The target is a LysR family transcriptional regulator from Pseudomonadota, or possibly one domain of it.

Target sequence: MDRFLSIEAFVRVAETRSFAEAARQLGVTNSVVTHRVQQLERFIEAPLFHRSTRHVRLSEVGETYYKQCAEAVCMLTDLTAPMRG

Starting minibinder: PSMRELVERSYRLMVEITRLKLAGETDTEGPSEALGRAMDRLVAEVERRGMPRLRRAADRLWDDVYFQLSSTEGLEEILEDFREDAEEVLRLAQ

This is the structural model for those sequences.
């Protein structure tokens, strides 16, 4: 499993709330996005999304995992962009 | 294959996966891979048409596929949602 590609796919689905839109933005097929998210779910042994009426939503585990990803991105942004300006 | 043929094939595979899961089968890899292939082709055709309402309907149809593959509960409800979304895709494609 390429952990980065799986996290990238997970984050894009979480932000767009759509597997299809995530696939379009990443330039891959819907099946590839689904596979990458499923690989990540198998690694953490929990579902990352729930179905609500007509909507894709983060599970409780998904919310926690997304916050960790956002914290990592925030830390990298703090190290690179504002400090150089 | 036509969009109708791809939708009908996908529905049959969704039914098959549902029946296998309800019977307690844990390995649905074969029909799941076939479903992914049929749906990827359907999505490609929808994208070629460039019709926003059709694209949004197909997006919902794909979400139904994802949840059927990943769920152990609510399988019959997801299948019914797929059937309804599939009918809407075909209606918008006419």
């Amino acid at each position: 499993m390429d952990r980065f590609l799986s996290i990238e796919a997970f984050v894009r689905v979480a932000e767009t709330r759509s597997f299809a839109e995530a696939a379009r933005q990443l330039g891959v097929t819907n099946s590839v996005v689904t596979h990458r998210v499923q690989q990540l779910e198998r690694f953490i042994e929990a579902p990352l999304f729930h179905r609500s009426t007509r909507h894709v939503r983060l599970s409780e585990v998904g919310e926690t995992y997304y916050k960790q990803c956002a914290e990592a991105v925030c830390m990298l942004t703090d190290l690179t962009a504002p400090m150089r300006g | 294959p036509s969009m109708r043929e791809l939708v009908e094939r996908s529905y049959r595979l969704m039914v098959e996966i549902t029946r296998l899961k309800l019977a307690g089968e844990t390995d649905t890899e074969g029909p799941s891979e076939a479903l992914g292939r049929a749906m990827d082709r359907l999505v490609a055709e929808v994208e070629r048409r460039g019709m926003p309402r059709l694209r949004r309907a197909a997006d919902r149809l794909w979400d139904d596929v994802y949840f059927q593959l990943s769920s152990t509960e609510g399988l019959e409800e997801i299948l019914e949602d797929f059937r309804e979304d599939a009918e809407e895709v075909l209606r918008l494609a006419q």

Every structure and every verdict on binding here comes from a prediction, not a measurement.

The first mutant, D40Q/F67I, is predicted to be highly damaging. In the starting binder, Asp40 hydrogen-bonds to target Ser31, and Phe67 rests against target Phe49, His50, Arg51 and Val56. The mutant cannot be placed reliably on the target, so either swap could be responsible. The starting design remains the current lead.

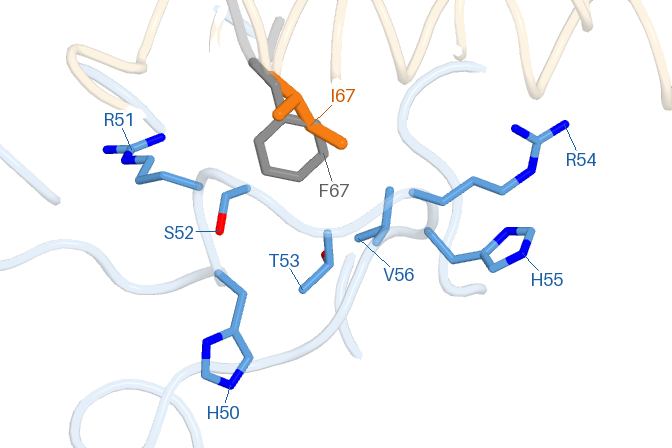
F67I, with the old side chain in gray, the new one in orange, and target residues including His50, Arg51 and Val56 in blue. Each close-up shows one of several predicted models, with close polar atoms joined by dashes; the discussion ignores those that don't recur across predictions.

A58Y/S71R is predicted to bind more tightly and becomes the current lead. Neither original residue holds a steady contact, whereas Tyr58 reaches target Ala20 and hydrogen-bonds to target Asn30, and Arg71 hydrogen-bonds to the backbone of target Phe49. Binder Ser70 also gains a bond to target Gln38. The longer side chains probably extend the interface enough to outweigh contacts lost at binder Asp40 and Val43.

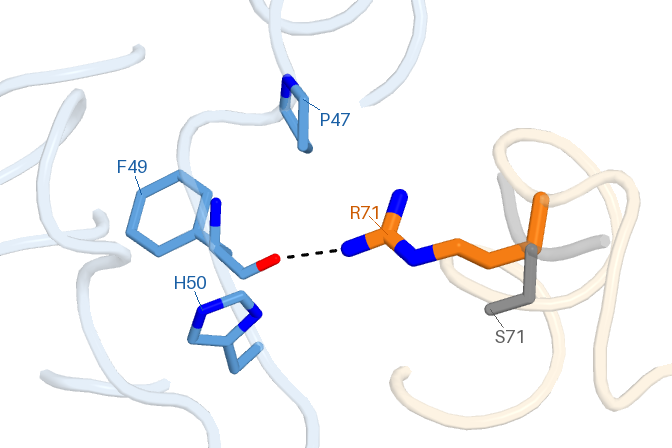
S71R beside target Pro47, Phe49 and His50.

For F67Y/L69H, the predicted effect is strongly negative. Binder Leu69 only grazes target Thr34 and Gln38, so the well-packed Phe67 seems the more sensitive site, but there is no trustworthy model of the mutant complex to confirm this.

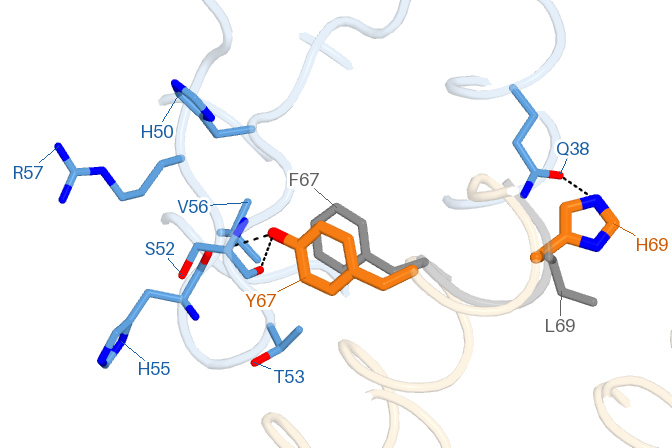
F67Y/L69H with target residues including Gln38, His50 and Val56.

R55N/F67Y is predicted to destabilize the complex severely. Asn55 gives up the old arginine's contact with target Arg24. Tyr67 hydrogen-bonds to the backbone of target His50 and His55 but no longer meets target Phe49, and binder Asp64 loses its salt bridge to target Arg51. Satisfying the added hydroxyl may pull the ring out of a better position.

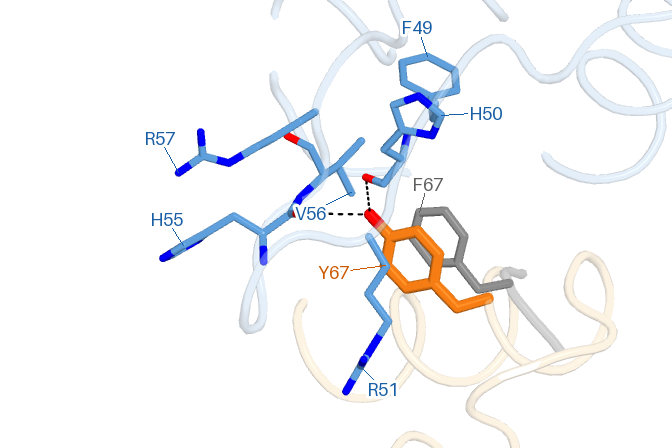
F67Y among target residues including Phe49, His50 and His55.

Y66V/F67Q is predicted to be highly deleterious. Binder Tyr66 lies against target Phe19, Thr34 and Val37 and hydrogen-bonds to target Glu41. No dependable binding mode emerges without it and Phe67, plausibly because a small valine and a polar glutamine cannot cover the surface that the rings do.

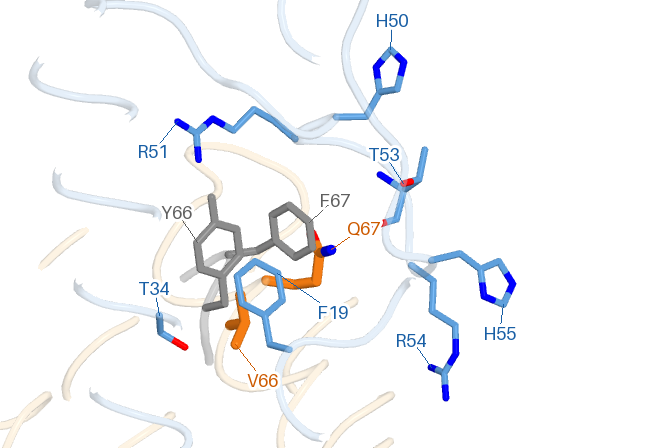
Y66V/F67Q with target residues including Phe19, Thr34, His50 and Arg51.

R55M/I78P is predicted to bind far more weakly. Met55 keeps the contact with target Arg24 without the charge repulsion, but Pro78 loses the isoleucine's packing against target Arg51. The hydrogen bonds from binder Ser70 and Arg71 also go, as does the salt bridge from binder Glu47 to target Arg24. Proline may distort the binder's fourth helix and shift its neighbours.

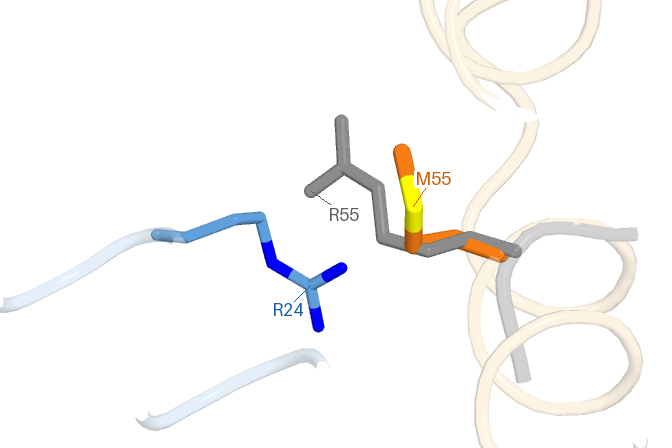
R55M next to target Arg24.

The predicted effect of D59L/I78S is strongly negative. Leu59 still touches target Ala20 but cannot replace the aspartate's salt bridge to target Arg24, and Ser78 hardly reaches target Arg51. New salt bridges from binder Arg55 and Arg71 apparently do not make up the difference.

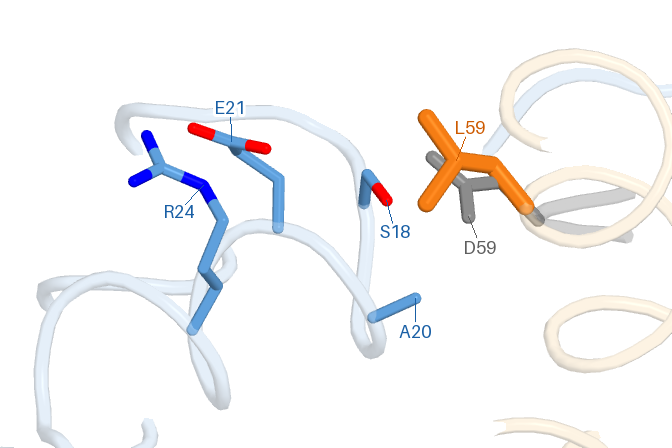
D59L with target Ser18, Ala20, Glu21 and Arg24.

W62F/D63W is predicted to be advantageous, and both swaps join the current lead. Where Asp63 touches only target Val56, Trp63 spreads across target Val13, Arg17, Phe19, Phe49 and Val56 and hydrogen-bonds to the Arg17 backbone. Phe62 stays against target Phe19 and Asn30, though the old tryptophan's bond to target Thr34 is gone. Burying this largely hydrophobic patch is a likely source of the gain, but neither swap is tested alone.

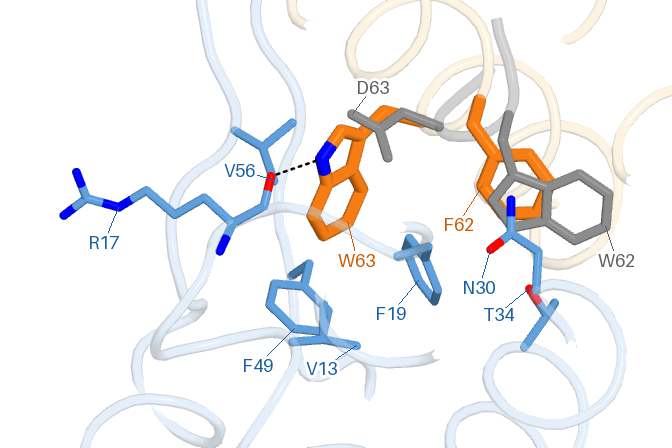
W62F/D63W with target residues including Val13, Phe19, Asn30 and Phe49.

E47R/F67D is predicted to be very damaging. Binder Glu47 has no steady partner at this stage, and Arg47 brings a positive charge close to target Arg24. Asp67 forms a salt bridge with target Arg51 but forfeits the phenylalanine's packing, suggesting that a charge pair is a poor substitute for the ring.

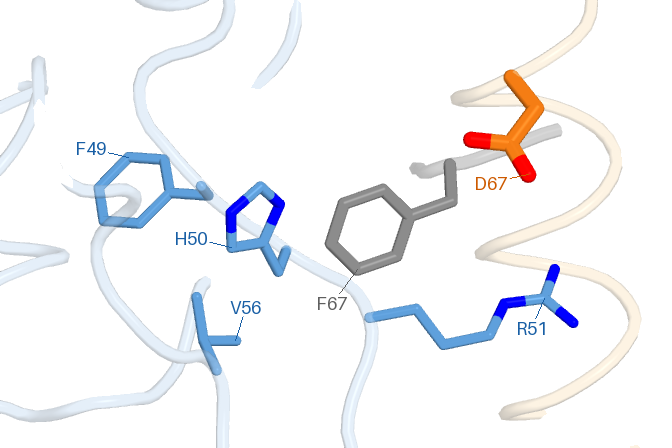
F67D with target Phe49, His50, Arg51 and Val56.

Weaker binding is predicted for L69Q/I78D. Gln69 turns a marginal contact into a hydrogen bond with target Gln38, and Asp78 trades packing against target Arg51 for a salt bridge. These polar contacts may not repay the cost of shedding water and losing hydrophobic side chains.

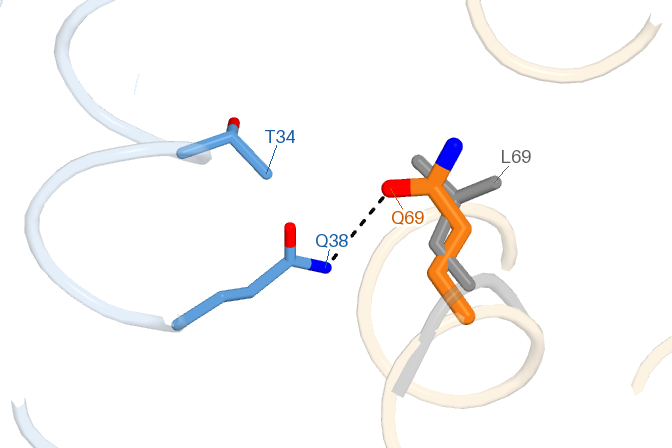
L69Q near target Thr34 and Gln38.

E47L/E77Y is predicted to be deleterious. Binder position 47 has no steady contact before or after, and Tyr77 loses only the glutamate's faint brush with target Arg51. The contacts do not explain this result.

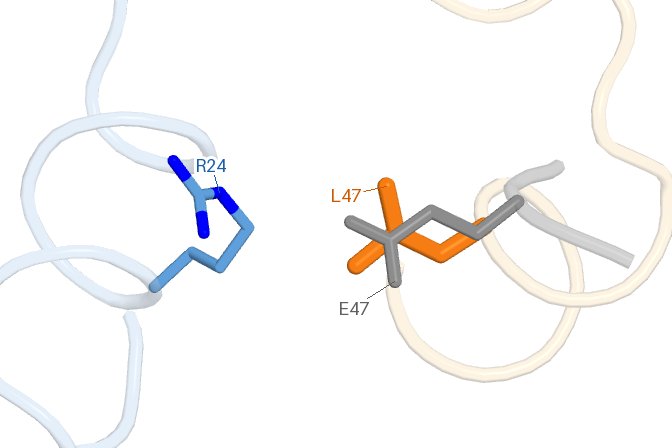
E47L with target Arg24.

R41E/I78Y is predicted to stabilize the complex and takes over as the current lead. Binder position 41 stays clear of the target, while Tyr78 lies against target Arg51, as the isoleucine does. Salt bridges appear from binder Asp85 to target Arg51 and from binder Arg71 to target Glu41. An aromatic face may suit arginine's flat charged group, although the binder's charge reversal could also contribute.

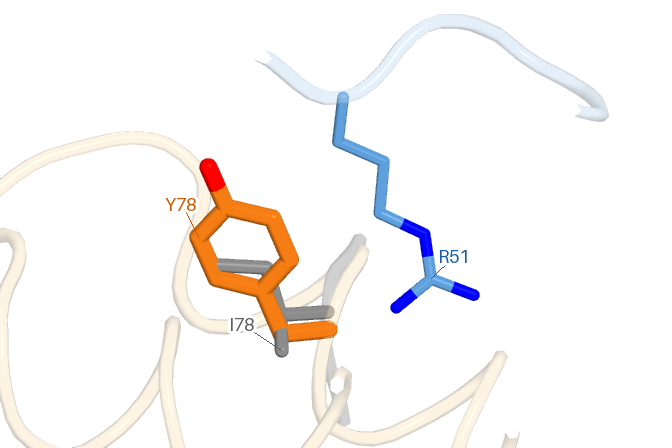
I78Y beside target Arg51.

Y58N/R71S is predicted to bind much more weakly. Asn58 loses the tyrosine's hold on target Ala20 and Asn30, and Ser71 loses the arginine's contacts with target Glu41, Pro47 and Phe49. Salt bridges from binder Arg55 and Asp85 vanish too. This fits the earlier gain from lengthening the same pair of side chains.

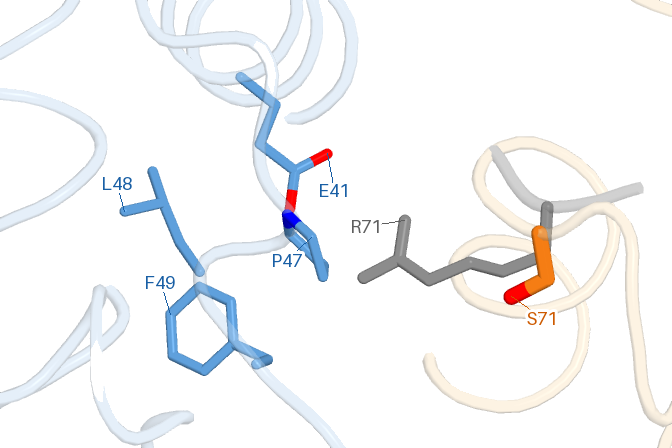
R71S with target Glu41, Pro47, Leu48 and Phe49.

With D59I/F67Y, the predicted effect is sharply negative. Ile59 touches target Thr53 in place of the aspartate's hydrogen bond to target Ser18. Tyr67 bonds to the backbone of target Arg51 but leaves target Phe49, His50 and Val56. Contacts change as far away as binder Gly36, which suggests that the whole binder shifts.

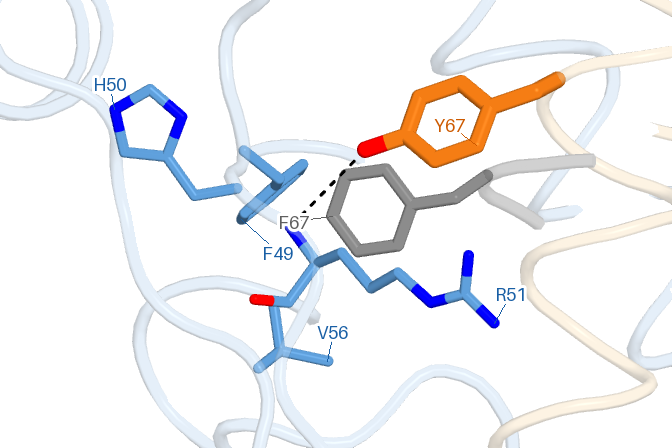
F67Y with target Phe49, His50, Arg51 and Val56.

R55K/R71Y is predicted to destabilize the complex. Despite keeping the charge, Lys55 loses the salt bridge to target Glu21, perhaps for lack of reach. Tyr71 still meets target Pro47, but it replaces the salt bridge to target Glu41 with a hydrogen bond and drops the bond to the backbone of target Phe49.

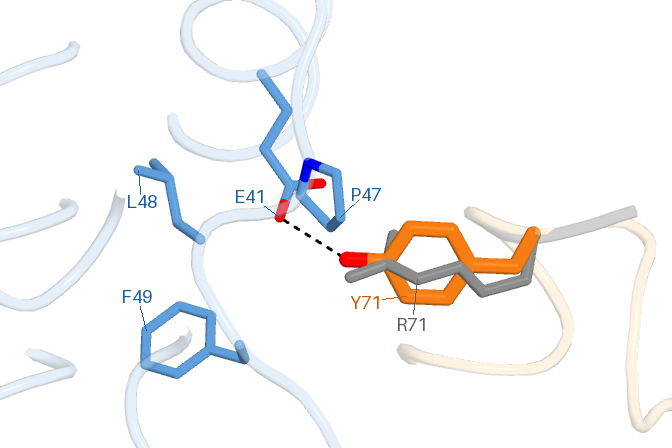
R71Y with target Glu41, Pro47, Leu48 and Phe49.

E47N/D64R is predicted to be severely damaging. Binder Glu47 only skims target Ala20, whereas binder Asp64 forms a salt bridge with target Arg51. Arg64 would probably turn that attraction into repulsion, though the mutant gives no reliable complex to inspect.

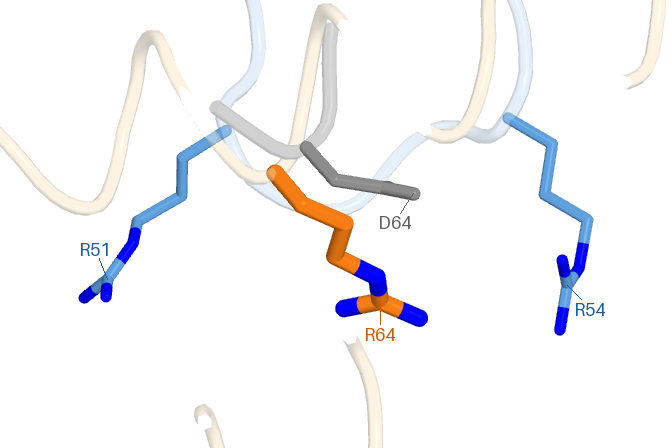
D64R near target Arg51 and Arg54.

The best design overall carries R41E/A58Y/W62F/D63W/S71R/I78Y. It is predicted to bind far more tightly than the start, with a confidently modelled interface.

Final sequence: PSMRELVERSYRLMVEITRLKLAGETDTEGPSEALGRAMDELVAEVERRGMPRLRRAYDRLFWDVYFQLSRTEGLEEYLEDFREDAEEVLRLAQ

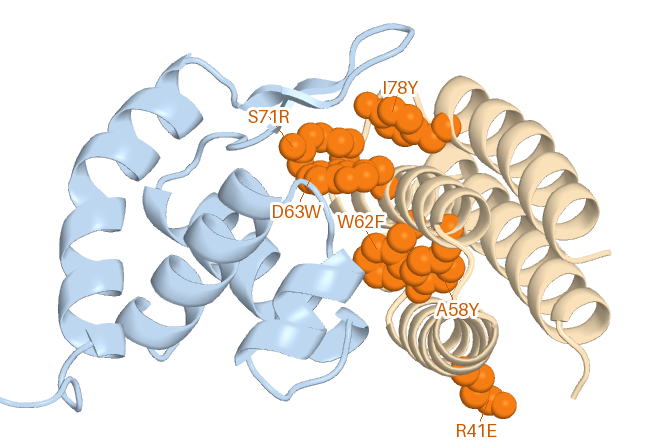
The final complex, with the target in pale blue, the binder in pale orange and side chains that differ from the start as orange spheres.

The predictions favor an aromatic face on the binder's third helix. Phe62, Trp63 and Tyr66 gather around target Phe19, Trp63 and Phe67 cover target Phe49 and Val56, and Tyr58 reaches target Ala20 and Asn30. Position 67 appears to need phenylalanine: every mutant replacing it, even with tyrosine, fares far worse, although each carries a second swap.

Around this core, the models favor matched charges and hydrogen bonds. Target Arg51 is met by binder Asp64, Asp81 and Asp85 and by the ring of Tyr78. Binder Arg55 and Arg71 pair with target Glu21 and Glu41, while binder Asp40, Asp59 and Ser70 hydrogen-bond to target Ser31, Ser18 and Gln38, respectively. As far as paired swaps can show, the changes to avoid are shortening binder residues 58, 66 or 71, putting a hydrophobic residue at 59 or a positive charge at 64, placing proline in the fourth helix, and trading packing at 67 or 78 for a polar contact.